Client: The target is an RES domain-containing protein from Sphingomonadales: MDVWPDNWPIVRAFTAISTQWRTAPIGMGAYRYLGLDYTAAKAGLEMAGITVTAEQWKGVRVMERAATIELNGGEG

The starting nanobody, numbered sequentially along its chain, is: QVQLQESGGGLVQPGGSLRLSCAASGDFSRIDIVGWYRQAPGHQRELVAVKVLKEFIGYTESVKGRFTISRDNARKMVYLQMNSLKPEDTAVYYCNARRFAPRGAPPSEYNYWGQGTQVTVSS

Predicted complex (target, then binder):
Amino acid sequence: MDVWPDNWPIVRAFTAISTQWRTAPIGMGAYRYLGLDYTAAKAGLEMAGITVTAEQWKGVRVMERAATIELNGGEG
Amino acid sequence: QVQLQESGGGLVQPGGSLRLSCAASGDFSRIDIVGWYRQAPGHQRELVAVKVLKEFIGYTESVKGRFTISRDNARKMVYLQMNSLKPEDTAVYYCNARRFAPRGAPPSEYNYWGQGTQVTVSS
């Protein structure tokens, strides 16, 4: 999908919280990724001085879904 | 474990172009996010360009339309093409590579930095 409007605020926010994944171990050092921890993500954005609008947050959620599929060996 | 080394910096006149290269060694295939940061004297390091997975690319407003980030997995390279350079682009540019990580993972397991390359734009 290449029709996204200005992506900078969304991609910047997502990058800042890219380490706040909830996971379940599945053995052998591997994880199933369950989605972002929104409480930790909110704290991370605040400490980084990043604010997002509700509309921009929807874009972050789109990126979260795409990343979750990829991290769990998703089909593309 | 990924090691990053930047090259391609230098002195250039306003309006000129440079291509920064970032050579990765180690397990580059696990890297989910590549980016370029810059830091001018007396300023905090700032994110300039970032590519998340294969489809999400962002640029800070001051470089949008002038800079292009790209990634070559076969060669383990990250690039920043910088066109129409301005004096305010003068900074040390750092390559950054990250993998998605569970909460609580140590930074050494998911976040890697190069040593930086100086870009100076002056007439």

Consultant: Every structure and binding outcome here is a computed prediction, not a measurement.

Client: The first design is V50L+V52W, in CDR2. V50 rests against target V11, and V52 against target F14 and M63. Is predicted binding stronger or weaker?

Consultant: Weaker, so the starting sequence remains the template, the best design so far. The model cannot place this binder reliably. The larger side chains may crowd the interface, but neither can be blamed individually.

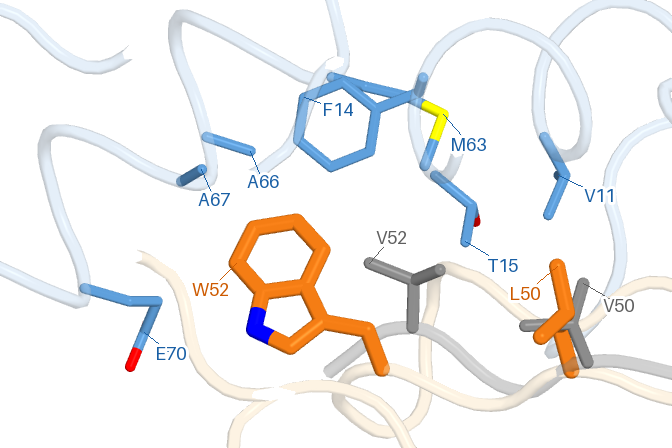
V50L+V52W near target V11, F14 and M63, with old side chains gray, new ones orange and target residues blue. These views use one predicted model apiece and draw its polar contacts as dashes; only those that persist from model to model count as bonds in the text.

Client: In CDR3, F100 contacts target F14, S18, W21, A67 and L71. Does predicted binding survive F100M intact?

Consultant: Yes, and it improves, making this the template. Methionine keeps those contacts except S18, and hydrogen bonds appear from the backbones of binder A101 and I57 to target W21 and N7, respectively. A flexible chain probably fits this hydrophobic pocket better than a rigid ring.

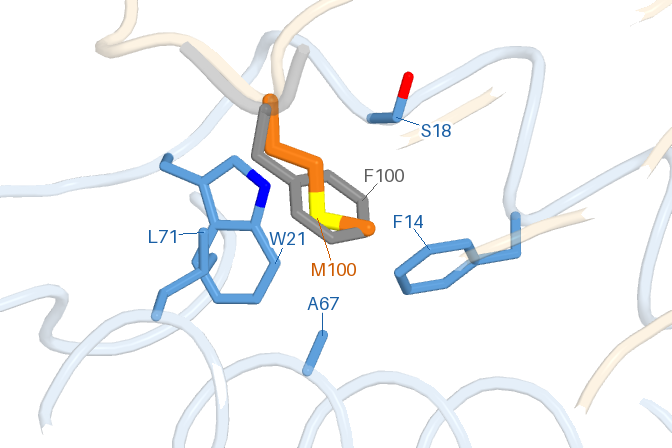
F100M with target F14, S18, W21, A67 and L71.

Client: V52 lies against target F14 and M63. With V52I, would the modelled complex be more or less stable?

Consultant: About equally stable, so the template keeps valine. Isoleucine retains F14 and loses M63, while binder K54 gains contact with target E70. The extra carbon seems tolerated without adding anything.

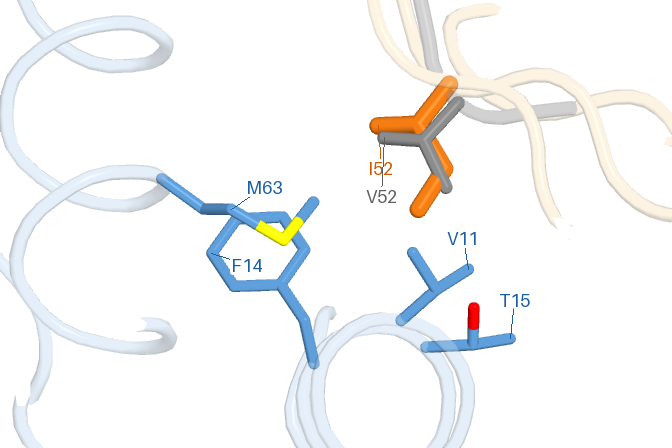
V52I with target V11, F14, T15 and M63.

Client: Next is I57L+G58R, in CDR2. I57's backbone bonds to target N7, and G58 only grazes target N7, W8 and V11. Stronger or weaker in the prediction?

Consultant: Weaker, and the template stands. R58 presses against all those residues, but L57 has no lasting contact. Arginine may be too long and charged for this largely nonpolar patch, though either mutation could be responsible.

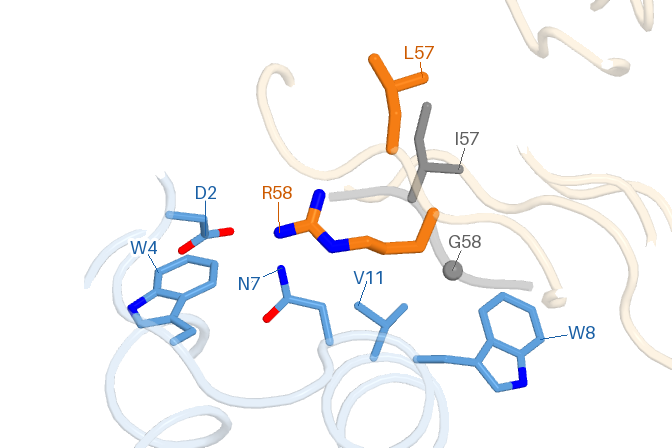
I57L+G58R with target N7, W8 and V11.

Client: In CDR3, R103 touches target Q20, forms a salt bridge with target D37 and pairs backbones with target W21. Does modelled binding survive R103L?

Consultant: Yes, about intact, though the template keeps arginine. Leucine loses the salt bridge but preserves the Q20 and D37 contacts and the backbone hydrogen bond. The charge therefore looks dispensable in this template.

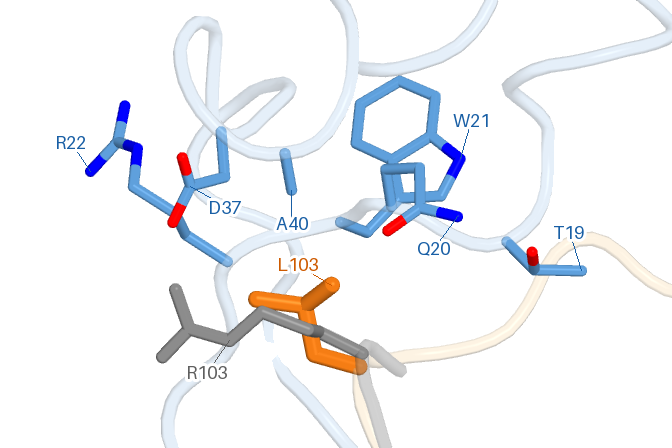
R103L with target Q20, W21 and D37.

Client: G58 and its neighbor Y59 both skim target W8. Would G58R+Y59F make the predicted complex more or less stable?

Consultant: Less stable, so neither is kept. R58 lies against target W8 and V11, F59 remains peripheral, and binder I57 loses its bond to target N7. A second setback with G58R casts suspicion on arginine, without isolating it.

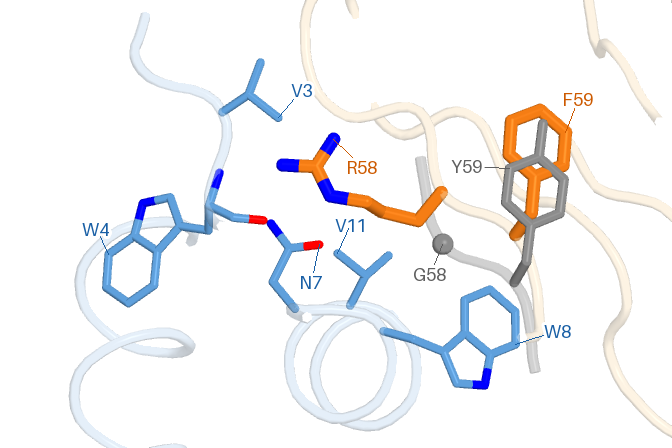
G58R+Y59F with target N7, W8 and V11.

Client: Consider M100F+R103P. M100 sits in the target's F14 pocket, and R103 bonds to target W21 and D37. Is binding expected to be stronger or weaker?

Consultant: Weaker, leaving the template unchanged. F100 resumes its original contacts, P103 touches only target T23, and binder A101 loses its backbone bonds to target S18 and W21. Proline has no backbone NH to donate, which probably disrupts the pairing, but restoring phenylalanine may also cost something.

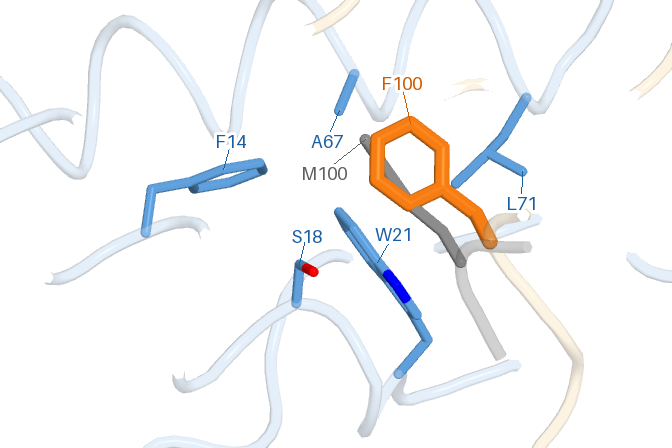
M100F with target F14, S18, W21, A67 and L71.

Client: F56 in CDR2 contacts target M63 and A66, and R98 in CDR3 hydrogen-bonds to target T15's backbone. Does predicted binding survive F56Y+R98Q?

Consultant: Yes, and it improves, so both enter the template. Y56 keeps the same partners, Q98 merely brushes target T15 and S18, and binder I57's bond to target N7 disappears. These contacts don't explain the gain, and neither mutation can take sole credit.

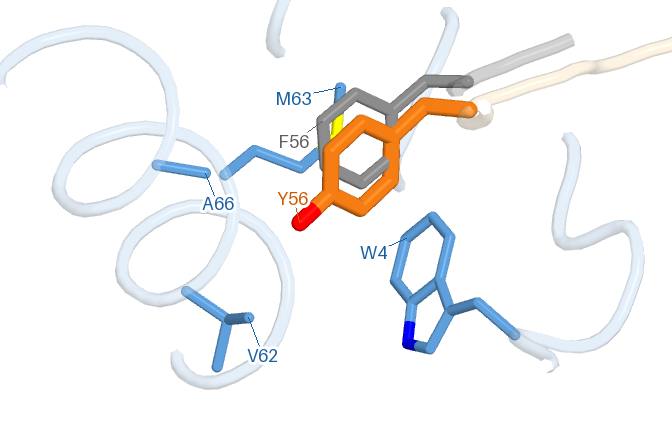
F56Y with target W4, M63 and A66.

Client: G58 hardly reaches target W8 and V11, and Y110 in CDR3 now has no consistent partner. Would G58N+Y110R leave the modelled complex more or less stable?

Consultant: More stable, and this becomes the template. N58 hydrogen-bonds to target D6 and nestles against W8 and V11. R110 hydrogen-bonds to target T19 and touches Q20. Binder V52 also shifts from target F14 and M63 to W4. Giving underused positions polar partners plausibly helps, although their separate contributions are unknown.

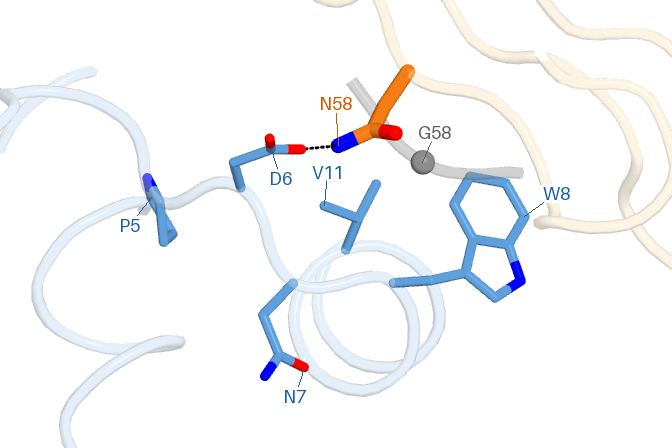
G58N with target D6, W8 and V11.

Client: Now D32T+R103W. D32 in CDR1 grazes target L71, while R103 bonds to target W21 and D37. Stronger or weaker predicted binding?

Consultant: Much weaker, so both are dropped. No dependable binding arrangement emerges. Tryptophan may be too bulky at 103, but D32T could contribute.

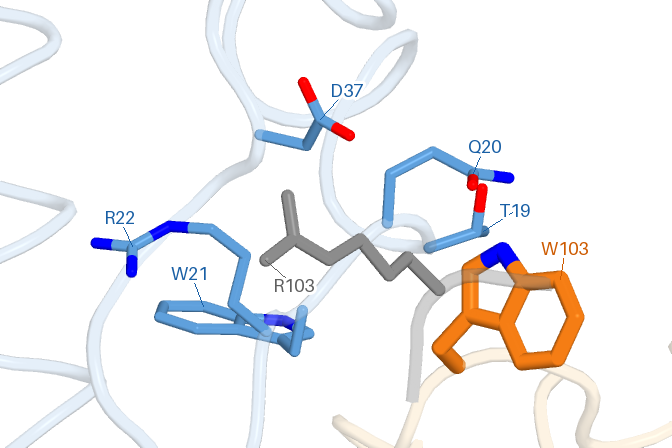
R103W with target Q20, W21 and D37.

Client: In this template, Y56 contacts target W4, V11 and M63 and hydrogen-bonds to target P5's backbone. A101 in CDR3 pairs backbones with target W21. Does modelled binding survive Y56F+A101L?

Consultant: No, it weakens greatly, and the template stays. F56 touches only target V3 and W4, lacking the hydroxyl to bond with P5. L101 loses the W21 pairing, perhaps because leucine crowds the loop. Either loss could matter.

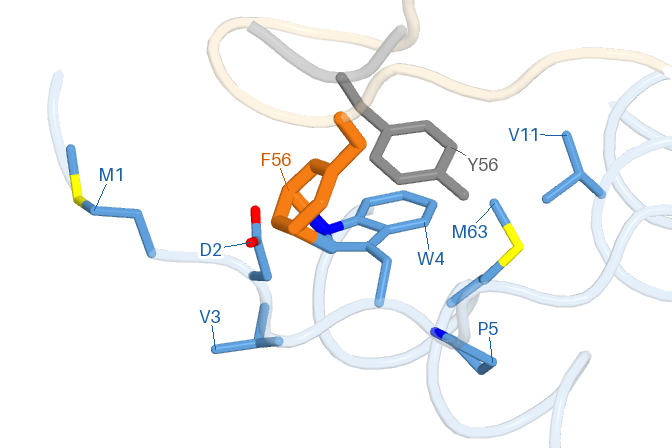
Y56F with target V3, W4, P5, V11 and M63.

Client: Q98 now hydrogen-bonds to target T15's backbone and leans on target T19. Would Q98H make the predicted complex more or less stable?

Consultant: Far less stable, so glutamine stays. Histidine still touches T19 but misses the T15 bond, and binder R110 loses its bond to T19. The ring probably cannot position a donor as glutamine's flexible amide does.

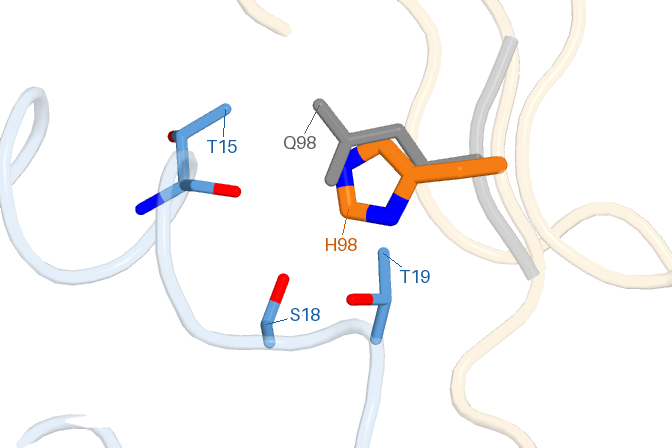
Q98H with target T15, S18 and T19.

Client: L53 in CDR2 lies against target W4, A67 and E70. Is L53R predicted to bind more strongly or more weakly?

Consultant: Much more weakly, so leucine remains. Arginine forms a salt bridge with E70 but gives up W4 and A67, and binder K54 and Y56 lose their bonds to target E70 and P5. The charge pair apparently cannot replace the hydrophobic packing that seats CDR2.

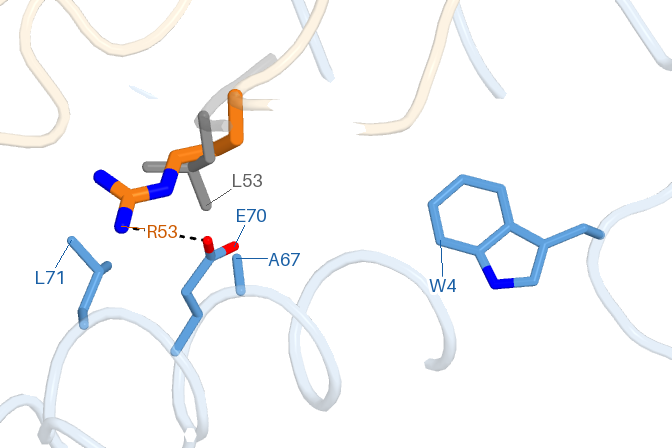
L53R with target W4, A67 and E70.

Client: R99 in CDR3 lightly brushes target S18 and T19, and R103 bonds to target W21 and D37. Does predicted binding survive R99Q+R103Y?

Consultant: No, it falls sharply, and neither is kept. Q99 stays marginal, Y103 scarcely reaches W21, and binder R110 loses its T19 bond and Q20 contact on the target. CDR3 seems to loosen, though the pair obscures the cause.

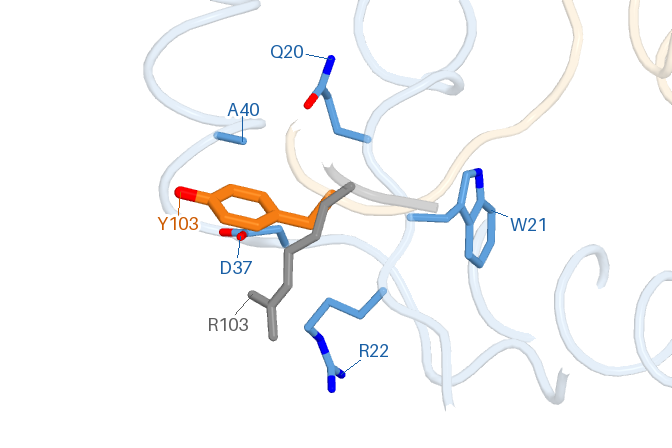
R103Y with target Q20, W21 and D37.

Client: And R103Y alone, replacing that same partner of target W21 and D37? Is the modelled complex more or less stable?

Consultant: Far less stable, so the template holds. Tyrosine keeps the backbone pairing and touches D37, but the salt bridge goes, as does binder R110's bond to target T19. Since leucine was tolerated in an earlier template, ring bulk may matter more than lost charge.

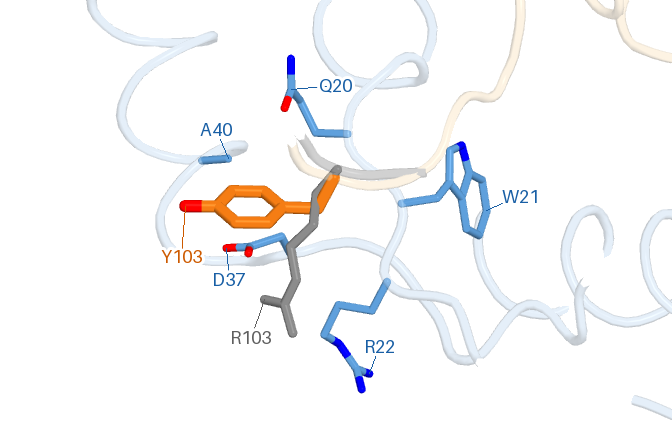
R103Y on its own, with target Q20, W21 and D37.

Client: Y56 touches target W4, V11 and M63 and bonds to target P5. With Y56I, is expected binding stronger or weaker?

Consultant: Much weaker, so tyrosine stays. Isoleucine keeps W4 and V11 but loses M63 and the P5 bond, while binder V50 and V52 lose target W8 and W4. Hydrophobicity alone seems insufficient, and tyrosine's reach and hydroxyl probably anchor the loop.

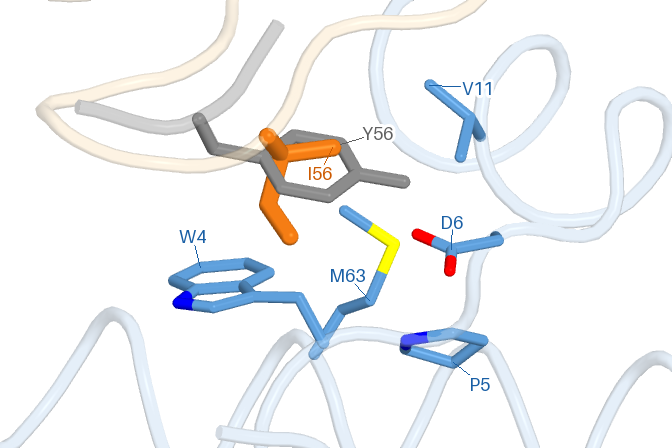
Y56I with target W4, P5, V11 and M63.

Client: Q98 links target T15 and T19. Does predicted binding survive Q98T?

Consultant: No, it weakens greatly, and the template is unchanged. Threonine loses the T15 bond and only grazes T19. It is probably too short, and together with histidine it suggests that this position needs the right geometry as well as polarity.

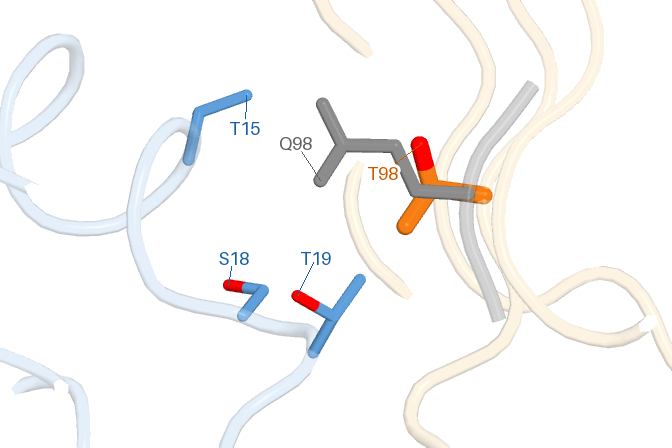
Q98T with target T15, S18 and T19.

Client: Y56 hydrogen-bonds to target P5, and R110 to target T19. Would Y56F+R110Y make the modelled complex more or less stable?

Consultant: Far less stable, so both are rejected. F56 touches target W4, M63 and A66, and Y110 touches T19, but neither keeps its hydrogen bond. Binder V52 returns to target F14 and M63. The lost bonds may have supported the template's shifted fit, though their effects aren't separated.

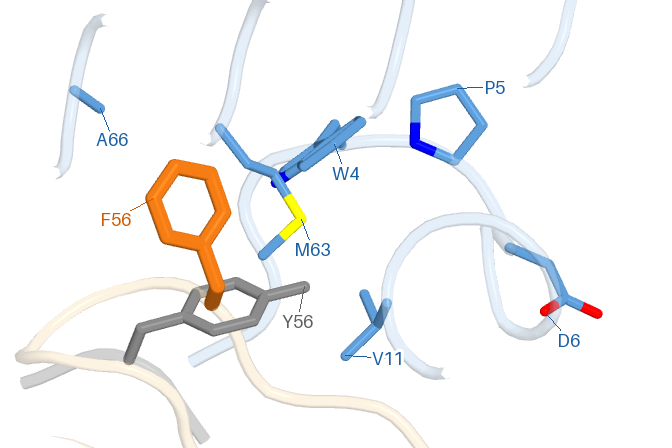
Y56F with target W4, P5, M63 and A66.

Client: Which design is best overall?

Consultant: The one carrying F56Y+G58N+R98Q+F100M+Y110R. It is predicted to bind far better than the start, with a confidently modelled interface. Its sequence is: QVQLQESGGGLVQPGGSLRLSCAASGDFSRIDIVGWYRQAPGHQRELVAVKVLKEYINYTESVKGRFTISRDNARKMVYLQMNSLKPEDTAVYYCNAQRMAPRGAPPSERNYWGQGTQVTVSS

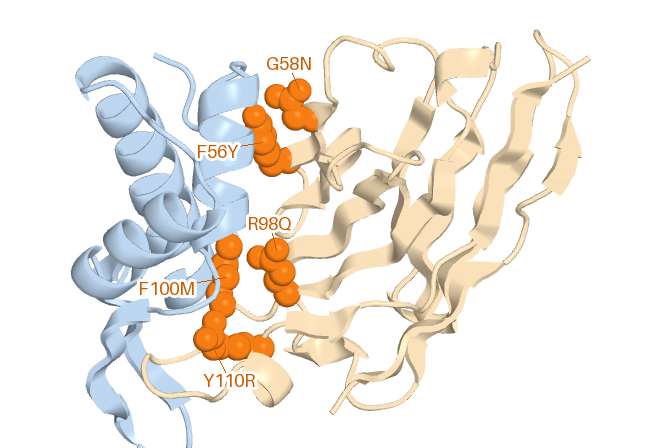
The whole final complex, with the target pale blue, the binder pale orange and side chains that differ from the start as orange spheres.

Client: What does this target want from a binder?

Consultant: The predictions favor hydrophobic packing supported by well-placed hydrogen bonds. In CDR2, they favor modest aliphatic residues at 50 and 52, leucine at 53 against target W4 and A67, and tyrosine at 56 reaching target P5's backbone. Asparagine at 58 suits target D6, although it arrived together with R110. Framework L47 and T60 cover target W8, and K64 pairs with target D6.

In CDR3, they favor glutamine at 98 for target T15, flexible methionine at 100 among target F14, W21 and L71, and arginine at 110 for target T19. Alanine at 101 and arginine at 103 maintain backbone pairing with target W21.

They disfavor arginine at 53, isoleucine at 56, histidine or threonine at 98, and tyrosine at 103. Bulk at 50, 52 or 101, arginine at 58, phenylalanine back at 56, and proline or tryptophan at 103 are also suspect, on evidence from paired mutations only. A new salt bridge is not expected to pay if it disturbs the packing around it.